Nanobody design against a toxin from Acidobacteriota

The target is a toxin from Acidobacteriota, or possibly one domain of it: MAKYIITAQAEKDIDEILIYIATDNLDAALVFNNRLTDLFEMLADNTQAGRERPELKEELRSFPEDNYLIFYRLWGGKVAIVRVLYAARDLDELFA

The starting nanobody, numbered sequentially along its chain, is: EVQLVESGGGLVQAGGSLRLSCVASGIESSSDKMAWYRQPPGNERDWVATIKGGTTKYADSVKGRFTVSRDNAKNTLYLQMNSLEPEDTATYYCWDDDLLIWGQGTLVTVSS

Modelled complex:
């Protein structure tokens, strides 16, 4: 069984970020992707590590990585990665 | 990855019926709150119906004609649409409020 799940929207978020980075530096994109994978495994083992975000959505937590925020929640007994977003973005519309 | 896939859309004459399905793939659990939305051509996405636990709610425009239900064993959300009218023409989307994901949509066209 996988230690965490990733939603289709989170996968799309990640793909867009990796393409953005790879346009400038392919090796940097590969490094970032590996760091995300390690981070998701860490969150799966430490579900309380991220900051609670009740102002955005009930049960939602976030954890920072570089200029991005990893949004996740506990769902079905596992960590579900729901979004990966640039940290300076207006978040209110995305979680309304 | 976890995604939602709608099916069951198509062309139907006014007064007809359709049943839409939304299957959640890549998971063995079900979410507590799910919904149907629709987007008429050239318009914004509108709420249609919500199911949370055992409670259902409906937009006024569909009450009495549409029924939302689900089968948690199959991770499937349903929308039974009866007495269809041309104004029901839209792309219908499934929404999972727990996971914050949309399906890809299924087109329903109701001809007069």
């Amino acid at each position: 069984m996988a230690k965490y799940i990733i939603t289709a929207q989170a996968e799309k978020d990640i793909d867009e970020i990796l393409i953005y980075i790879a346009t400038d530096n392919l090796d940097a994109a590969l490094v970032f992707n590996n760091r995300l994978t390690d981070l998701f495994e860490m969150l799966a083992d430490n579900t309380q590590a991220g900051r609670e975000r009740p102002e955005l959505k009930e049960e939602l937590r976030s954890f920072p990585e570089d200029n991005y925020l990893i949004f996740y929640r506990l769902w079905g007994g596992k960590v579900a990665i729901v979004r990966v977003l640039y940290a300076a973005r207006d978040l209110d519309e995305l979680f309304a | 990855e976890v995604q939602l896939v709608e099916s069951g859309g198509g062309l139907v004459q006014a007064g007809g019926s359709l049943r839409l399905s939304c299957v959640a793939s890549g998971i063995e659990s079900s979410s507590d709150k799910m919904a149907w939305y629709r987007q008429p051509p050239g318009n914004e996405r509108d709420w249609v119906a919500t199911i949370k636990g055992g409670t259902t709610k409906y937009a006024d425009s569909v009450k009495g004609r549409f029924t939302v239900s689900r089968d948690n064993a199959k991770n499937t959300l349903y929308l039974q649409m009866n007495s269809l009218e041309p104004e029901d023409t839209a792309t219908y989307y499934c929404w999972d409020d727990d996971l914050l994901i949309w399906g890809q949509g299924t087109l329903v066209t109701v001809s007069s």

Every structure here, and every gain, loss or lack of change in binding, is computed rather than measured.

1. Q: The binder's D97, in CDR3, forms a salt bridge with K57 in a target loop. Is the D97Q candidate predicted to bind less well than the running best, here the starting design? A: Yes, much less well, and it cannot be placed reliably on the target. Glutamine is longer and uncharged, so it probably forfeits the attraction to the positive lysine.

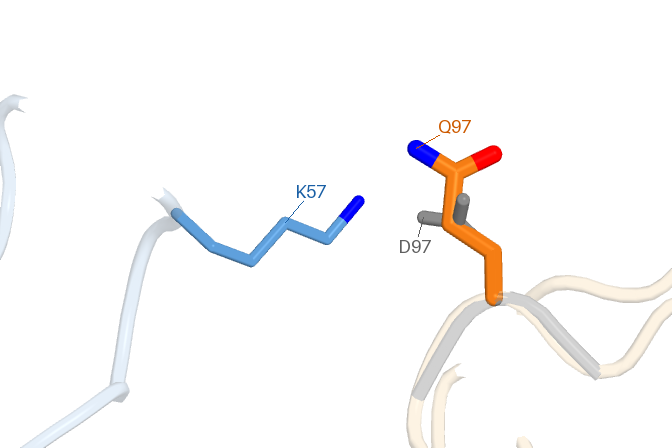
D97Q is overlaid on the earlier design's pose near target K57, with the old side chain gray, the new one orange and target residues blue. Each close-up shows one of several predicted models, with close polar atoms joined by dashes; a bond that most other predictions lack is treated as absent in the text.

2. Q: The binder's I27, in CDR1, rests against W75 on a target strand. True or false: compared with the running best, I27M changes predicted binding very little. A: True, and I27 stays. Methionine keeps the W75 contact, probably because its flexible chain adapts to the available space. The binder's E28 also gains a salt bridge with target K78, with no evident net benefit.

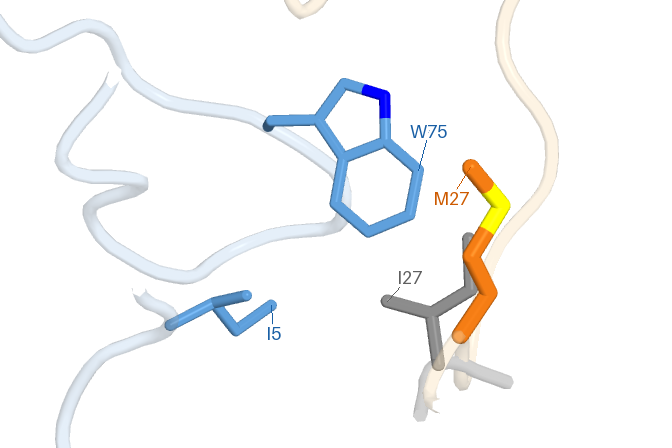
I27M is shown with target I5 and W75.

3. Q: The binder's S31, in CDR1, makes a hydrogen bond to target W75. Is it true that S31G would leave predicted binding unaffected? A: No, it would drop sharply, and the candidate's position on the target becomes uncertain. Glycine has no hydroxyl and makes the backbone more flexible, either of which could undermine that bond.

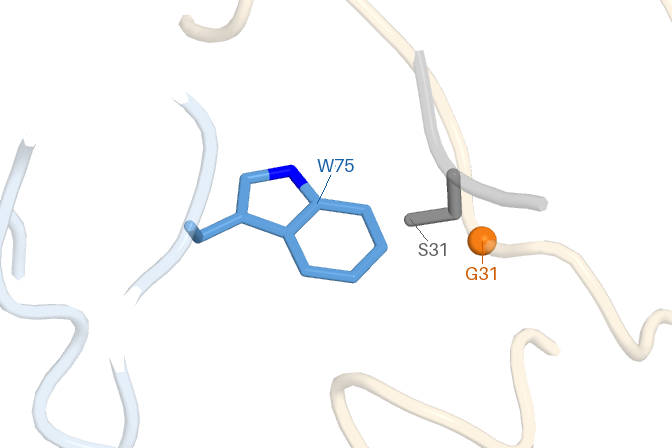
S31G is shown with target W75.

4. Q: The binder's D98, in CDR3, only grazes target R73 and W75. What does D98Y do to predicted binding? A: It weakens binding greatly, leaving no dependable model of the complex. Such light contacts do not readily explain so large a loss. Tyrosine may be too bulky, or the aspartate's charge may help near the positive R73.

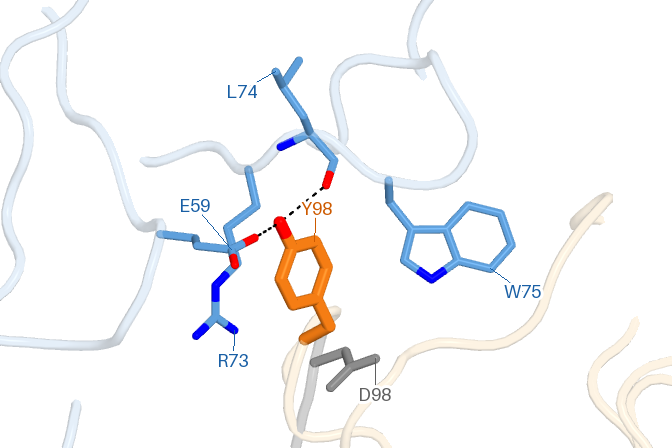
D98Y is shown with target E59, R73, L74 and W75.

5. Q: The binder's I27 offers a nonpolar surface to target W75. Is the I27N candidate expected to bind less well than the running best? A: No, about as well, so the running best is unchanged. Asparagine still lies against W75 despite being polar, which suggests that this position does not strictly need a hydrophobic side chain.

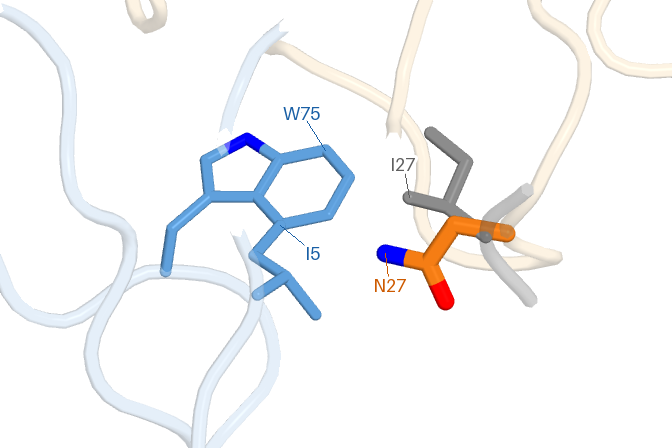
I27N is shown with target I5 and W75.

6. Q: The binder's L99, in CDR3, sits against target T7 and W75. True or false: compared with the running best, L99I changes predicted binding very little. A: False; binding deteriorates badly, and no trustworthy arrangement of the two proteins emerges. Isoleucine matches leucine in size and hydrophobicity but branches closer to the backbone, so this spot probably demands a particular shape.

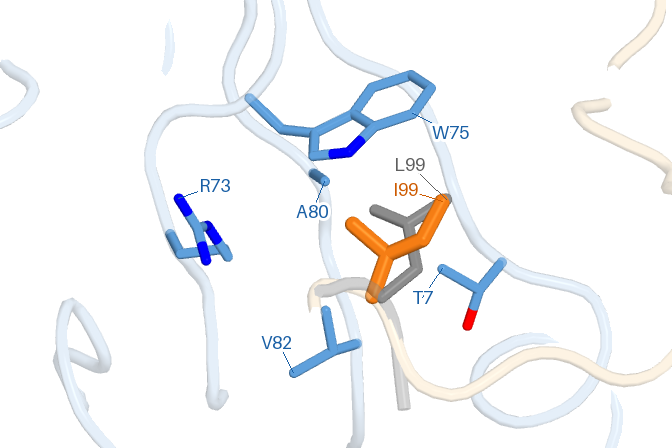
L99I is shown with target T7, R73, W75, A80 and V82.

7. Q: The binder's I27 touches target W75 with a branched aliphatic chain. Is it true that I27F would leave predicted binding unaffected? A: No, it would fall steeply, with the binding geometry left in doubt. Aromatic rings can stack well on tryptophan, but this site seems to lack room for a broad, rigid one.

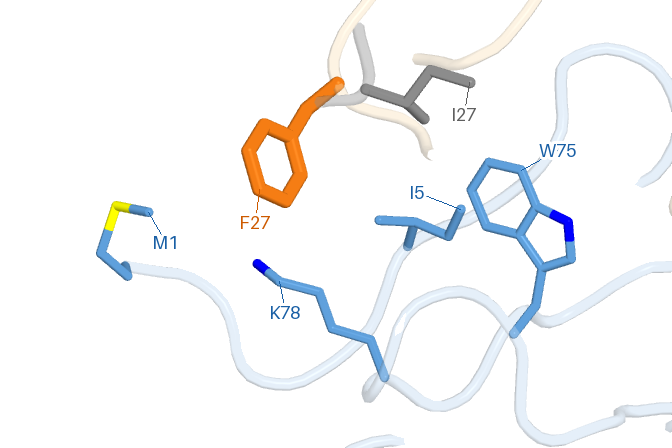
I27F is shown with target M1, I5, W75 and K78.

8. Q: The binder's D97 pairs its negative charge with target K57. What does D97Y do to predicted binding? A: It weakens binding severely, and the candidate finds no convincing fit. Tyrosine removes the charge, as glutamine does, and its hydroxyl and large ring apparently cannot stand in for the salt bridge.

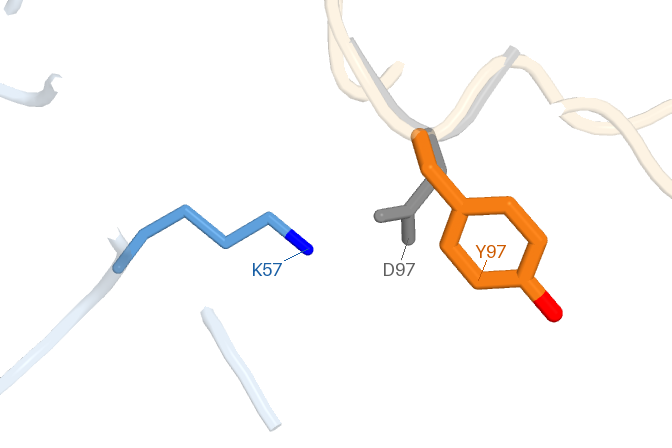
D97Y is overlaid on the earlier design's pose near target K57.

9. Q: The binder's I27 leans on target W75. Is the I27V candidate predicted to bind less well than the running best? A: No, it binds better in the prediction and becomes the running best, so V27 is carried forward. Valine touches the same W75, so the contacts alone do not explain the gain. Being one carbon smaller while still branched and nonpolar, it may settle more easily into a tight space.

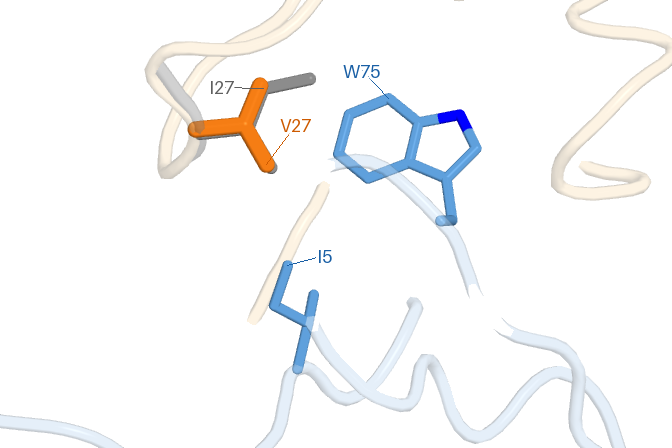
I27V is shown with target I5 and W75.

10. Q: The binder's S29, in CDR1, lies against target W75. True or false: compared with the running best, which now carries V27, S29F changes predicted binding very little. A: False; binding deteriorates greatly, and the modelled complex is unreliable. Swapping a small polar side chain for a large nonpolar one probably crowds the place where CDR1 approaches the tryptophan.

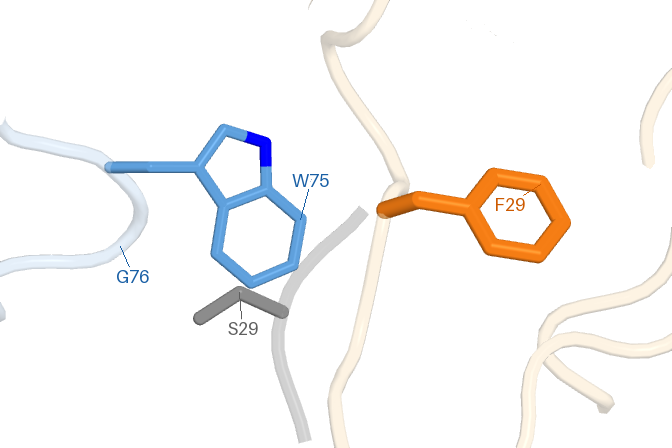
S29F is overlaid on the earlier design's pose near target W75 and G76.

11. Q: The binder's S31 is hydrogen-bonded to target W75. Is it true that S31D would leave predicted binding unaffected? A: No, it would drop a long way, and where the candidate sits is unclear. Aspartate can accept hydrogen bonds, but it is larger, charged and normally unable to donate them. Together with the glycine result, this suggests that serine's small, neutral hydroxyl is what suits the site.

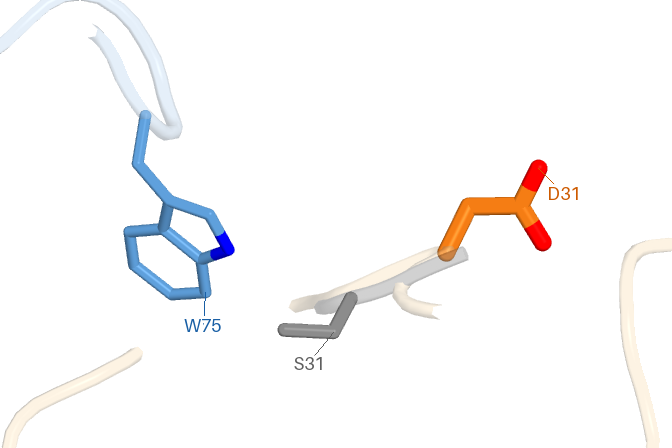
S31D is overlaid on the earlier design's pose near target W75.

12. Q: The binder's L99 makes close contact with target T7 and W75. What does L99R do to predicted binding? A: It weakens binding drastically, and no credible docking results. Arginine is long and its charge is costly to shield from water, so it is probably a poor match for a spot that does not even accommodate isoleucine.

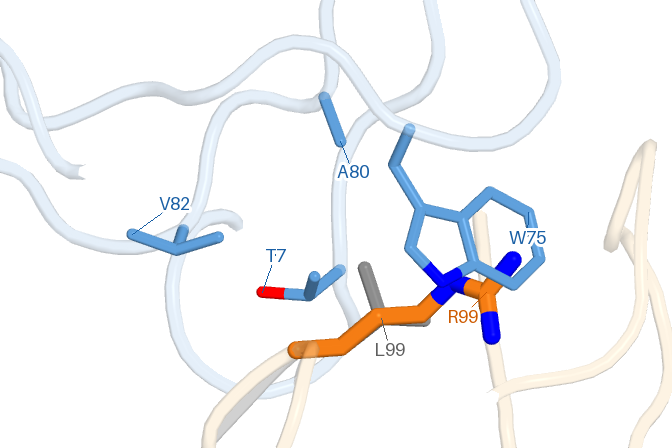
L99R is overlaid on the earlier design's pose near target T7, W75, A80 and V82.

13. Q: The binder's S29 nestles beside target W75. Is the S29I candidate expected to bind less well than the running best? A: Yes, far less well, and its placement is uncertain. Isoleucine is smaller than phenylalanine yet fares poorly too, suggesting that the position needs serine's small size, its polarity or both.

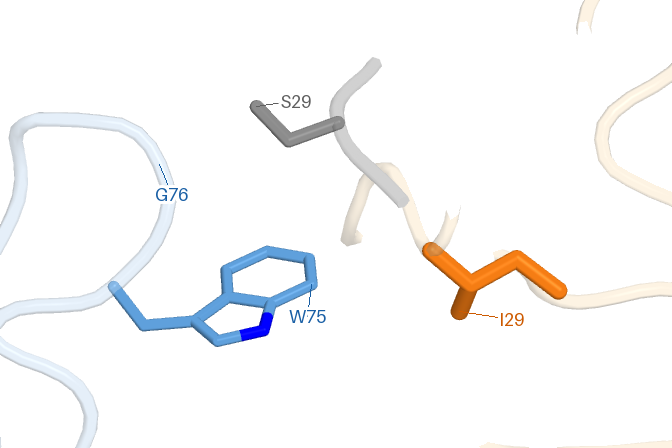
S29I is overlaid on the earlier design's pose near target W75 and G76.

14. Q: The binder's I101, in CDR3, rests on T7 in a target loop. True or false: compared with the running best, I101L changes predicted binding very little. A: False; binding improves greatly, and the candidate, with both V27 and L101, becomes the running best. Leucine keeps the T7 contact and also reaches Q9 in a target helix. Branching farther from the backbone probably lets it cover more of this surface.

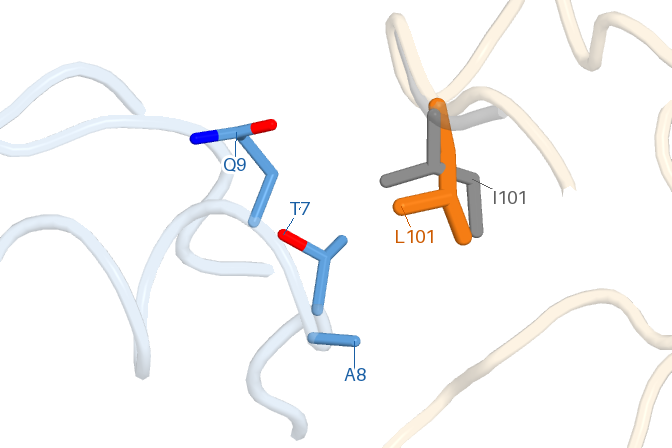
I101L is shown with target T7, A8 and Q9.

15. Q: The binder's D97 still holds its salt bridge with target K57. Is it true that D97N would leave predicted binding unaffected? A: No, it would fall far below that of the running best. Asparagine still reaches K57, but through a hydrogen bond instead of a salt bridge. Because it has nearly the same shape as aspartate, the loss points to the negative charge as the important feature.

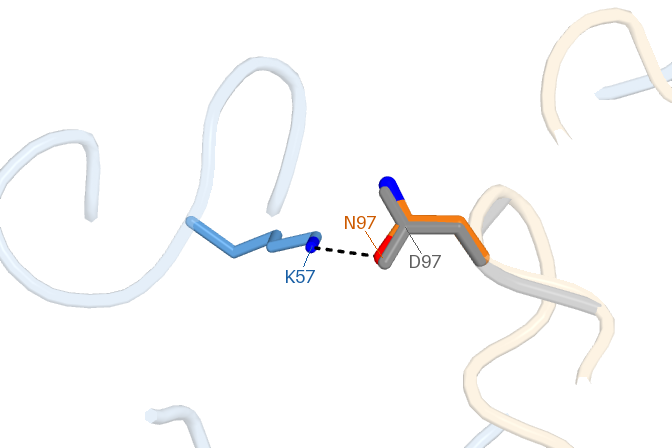
D97N is shown with target K57.

16. Q: The binder's D97 is the acidic partner of target K57. What does D97K do to predicted binding? A: It weakens binding heavily, and the complex cannot be modelled with any assurance. Like the other replacements here, lysine gives up the salt bridge, and its positive charge probably repels K57 as well.

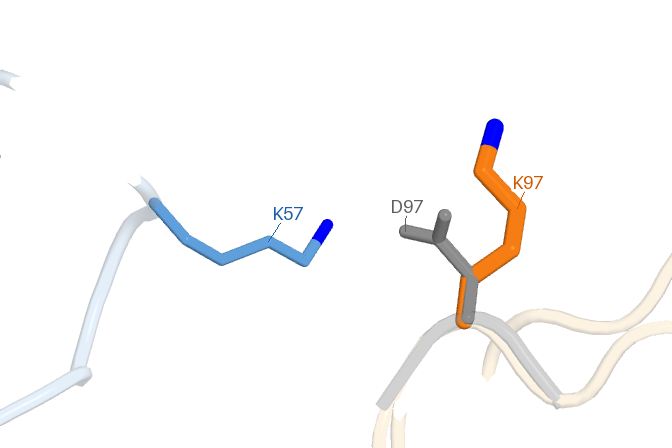
D97K is overlaid on the earlier design's pose near target K57.

The best design overall carries I27V and I101L. It is predicted to bind far better than the starting nanobody, with moderate confidence in the modelled interface. Its sequence is: EVQLVESGGGLVQAGGSLRLSCVASGVESSSDKMAWYRQPPGNERDWVATIKGGTTKYADSVKGRFTVSRDNAKNTLYLQMNSLEPEDTATYYCWDDDLLLWGQGTLVTVSS

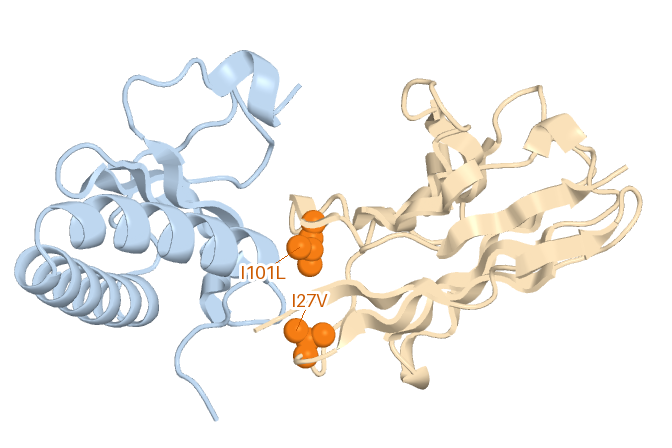
The whole final complex is shown with the target pale blue, the binder pale orange and the side chains from I27V and I101L as orange spheres.

For this target, the predictions favor compact, closely fitting side chains around its W75. In the binder's CDR1, that means valine at 27, serine at 29 and a hydrogen-bonding serine at 31. Isoleucine, methionine and asparagine are tolerated at 27. In CDR3, they favor a negative aspartate at 97 facing target K57, aspartate over tyrosine at 98, leucine at 99 against target T7 and W75, and leucine at 101 against target T7 and Q9.

Other binder residues contribute contacts but are untested: L100 touches target K57 and F95, V2 touches target I5 and forms backbone hydrogen bonds with I6 and A8, and E1 lies against target A8 and the like-charged E11.

The predictions argue against aromatic rings at binder positions 27, 29, 97 and 98, isoleucine at 29, glycine or aspartate at 31, arginine at 99, and any loss of negative charge at 97. Even similar side chains deserve care, since exchanging leucine and isoleucine has a large predicted effect at both 99 and 101, in leucine's favor each time.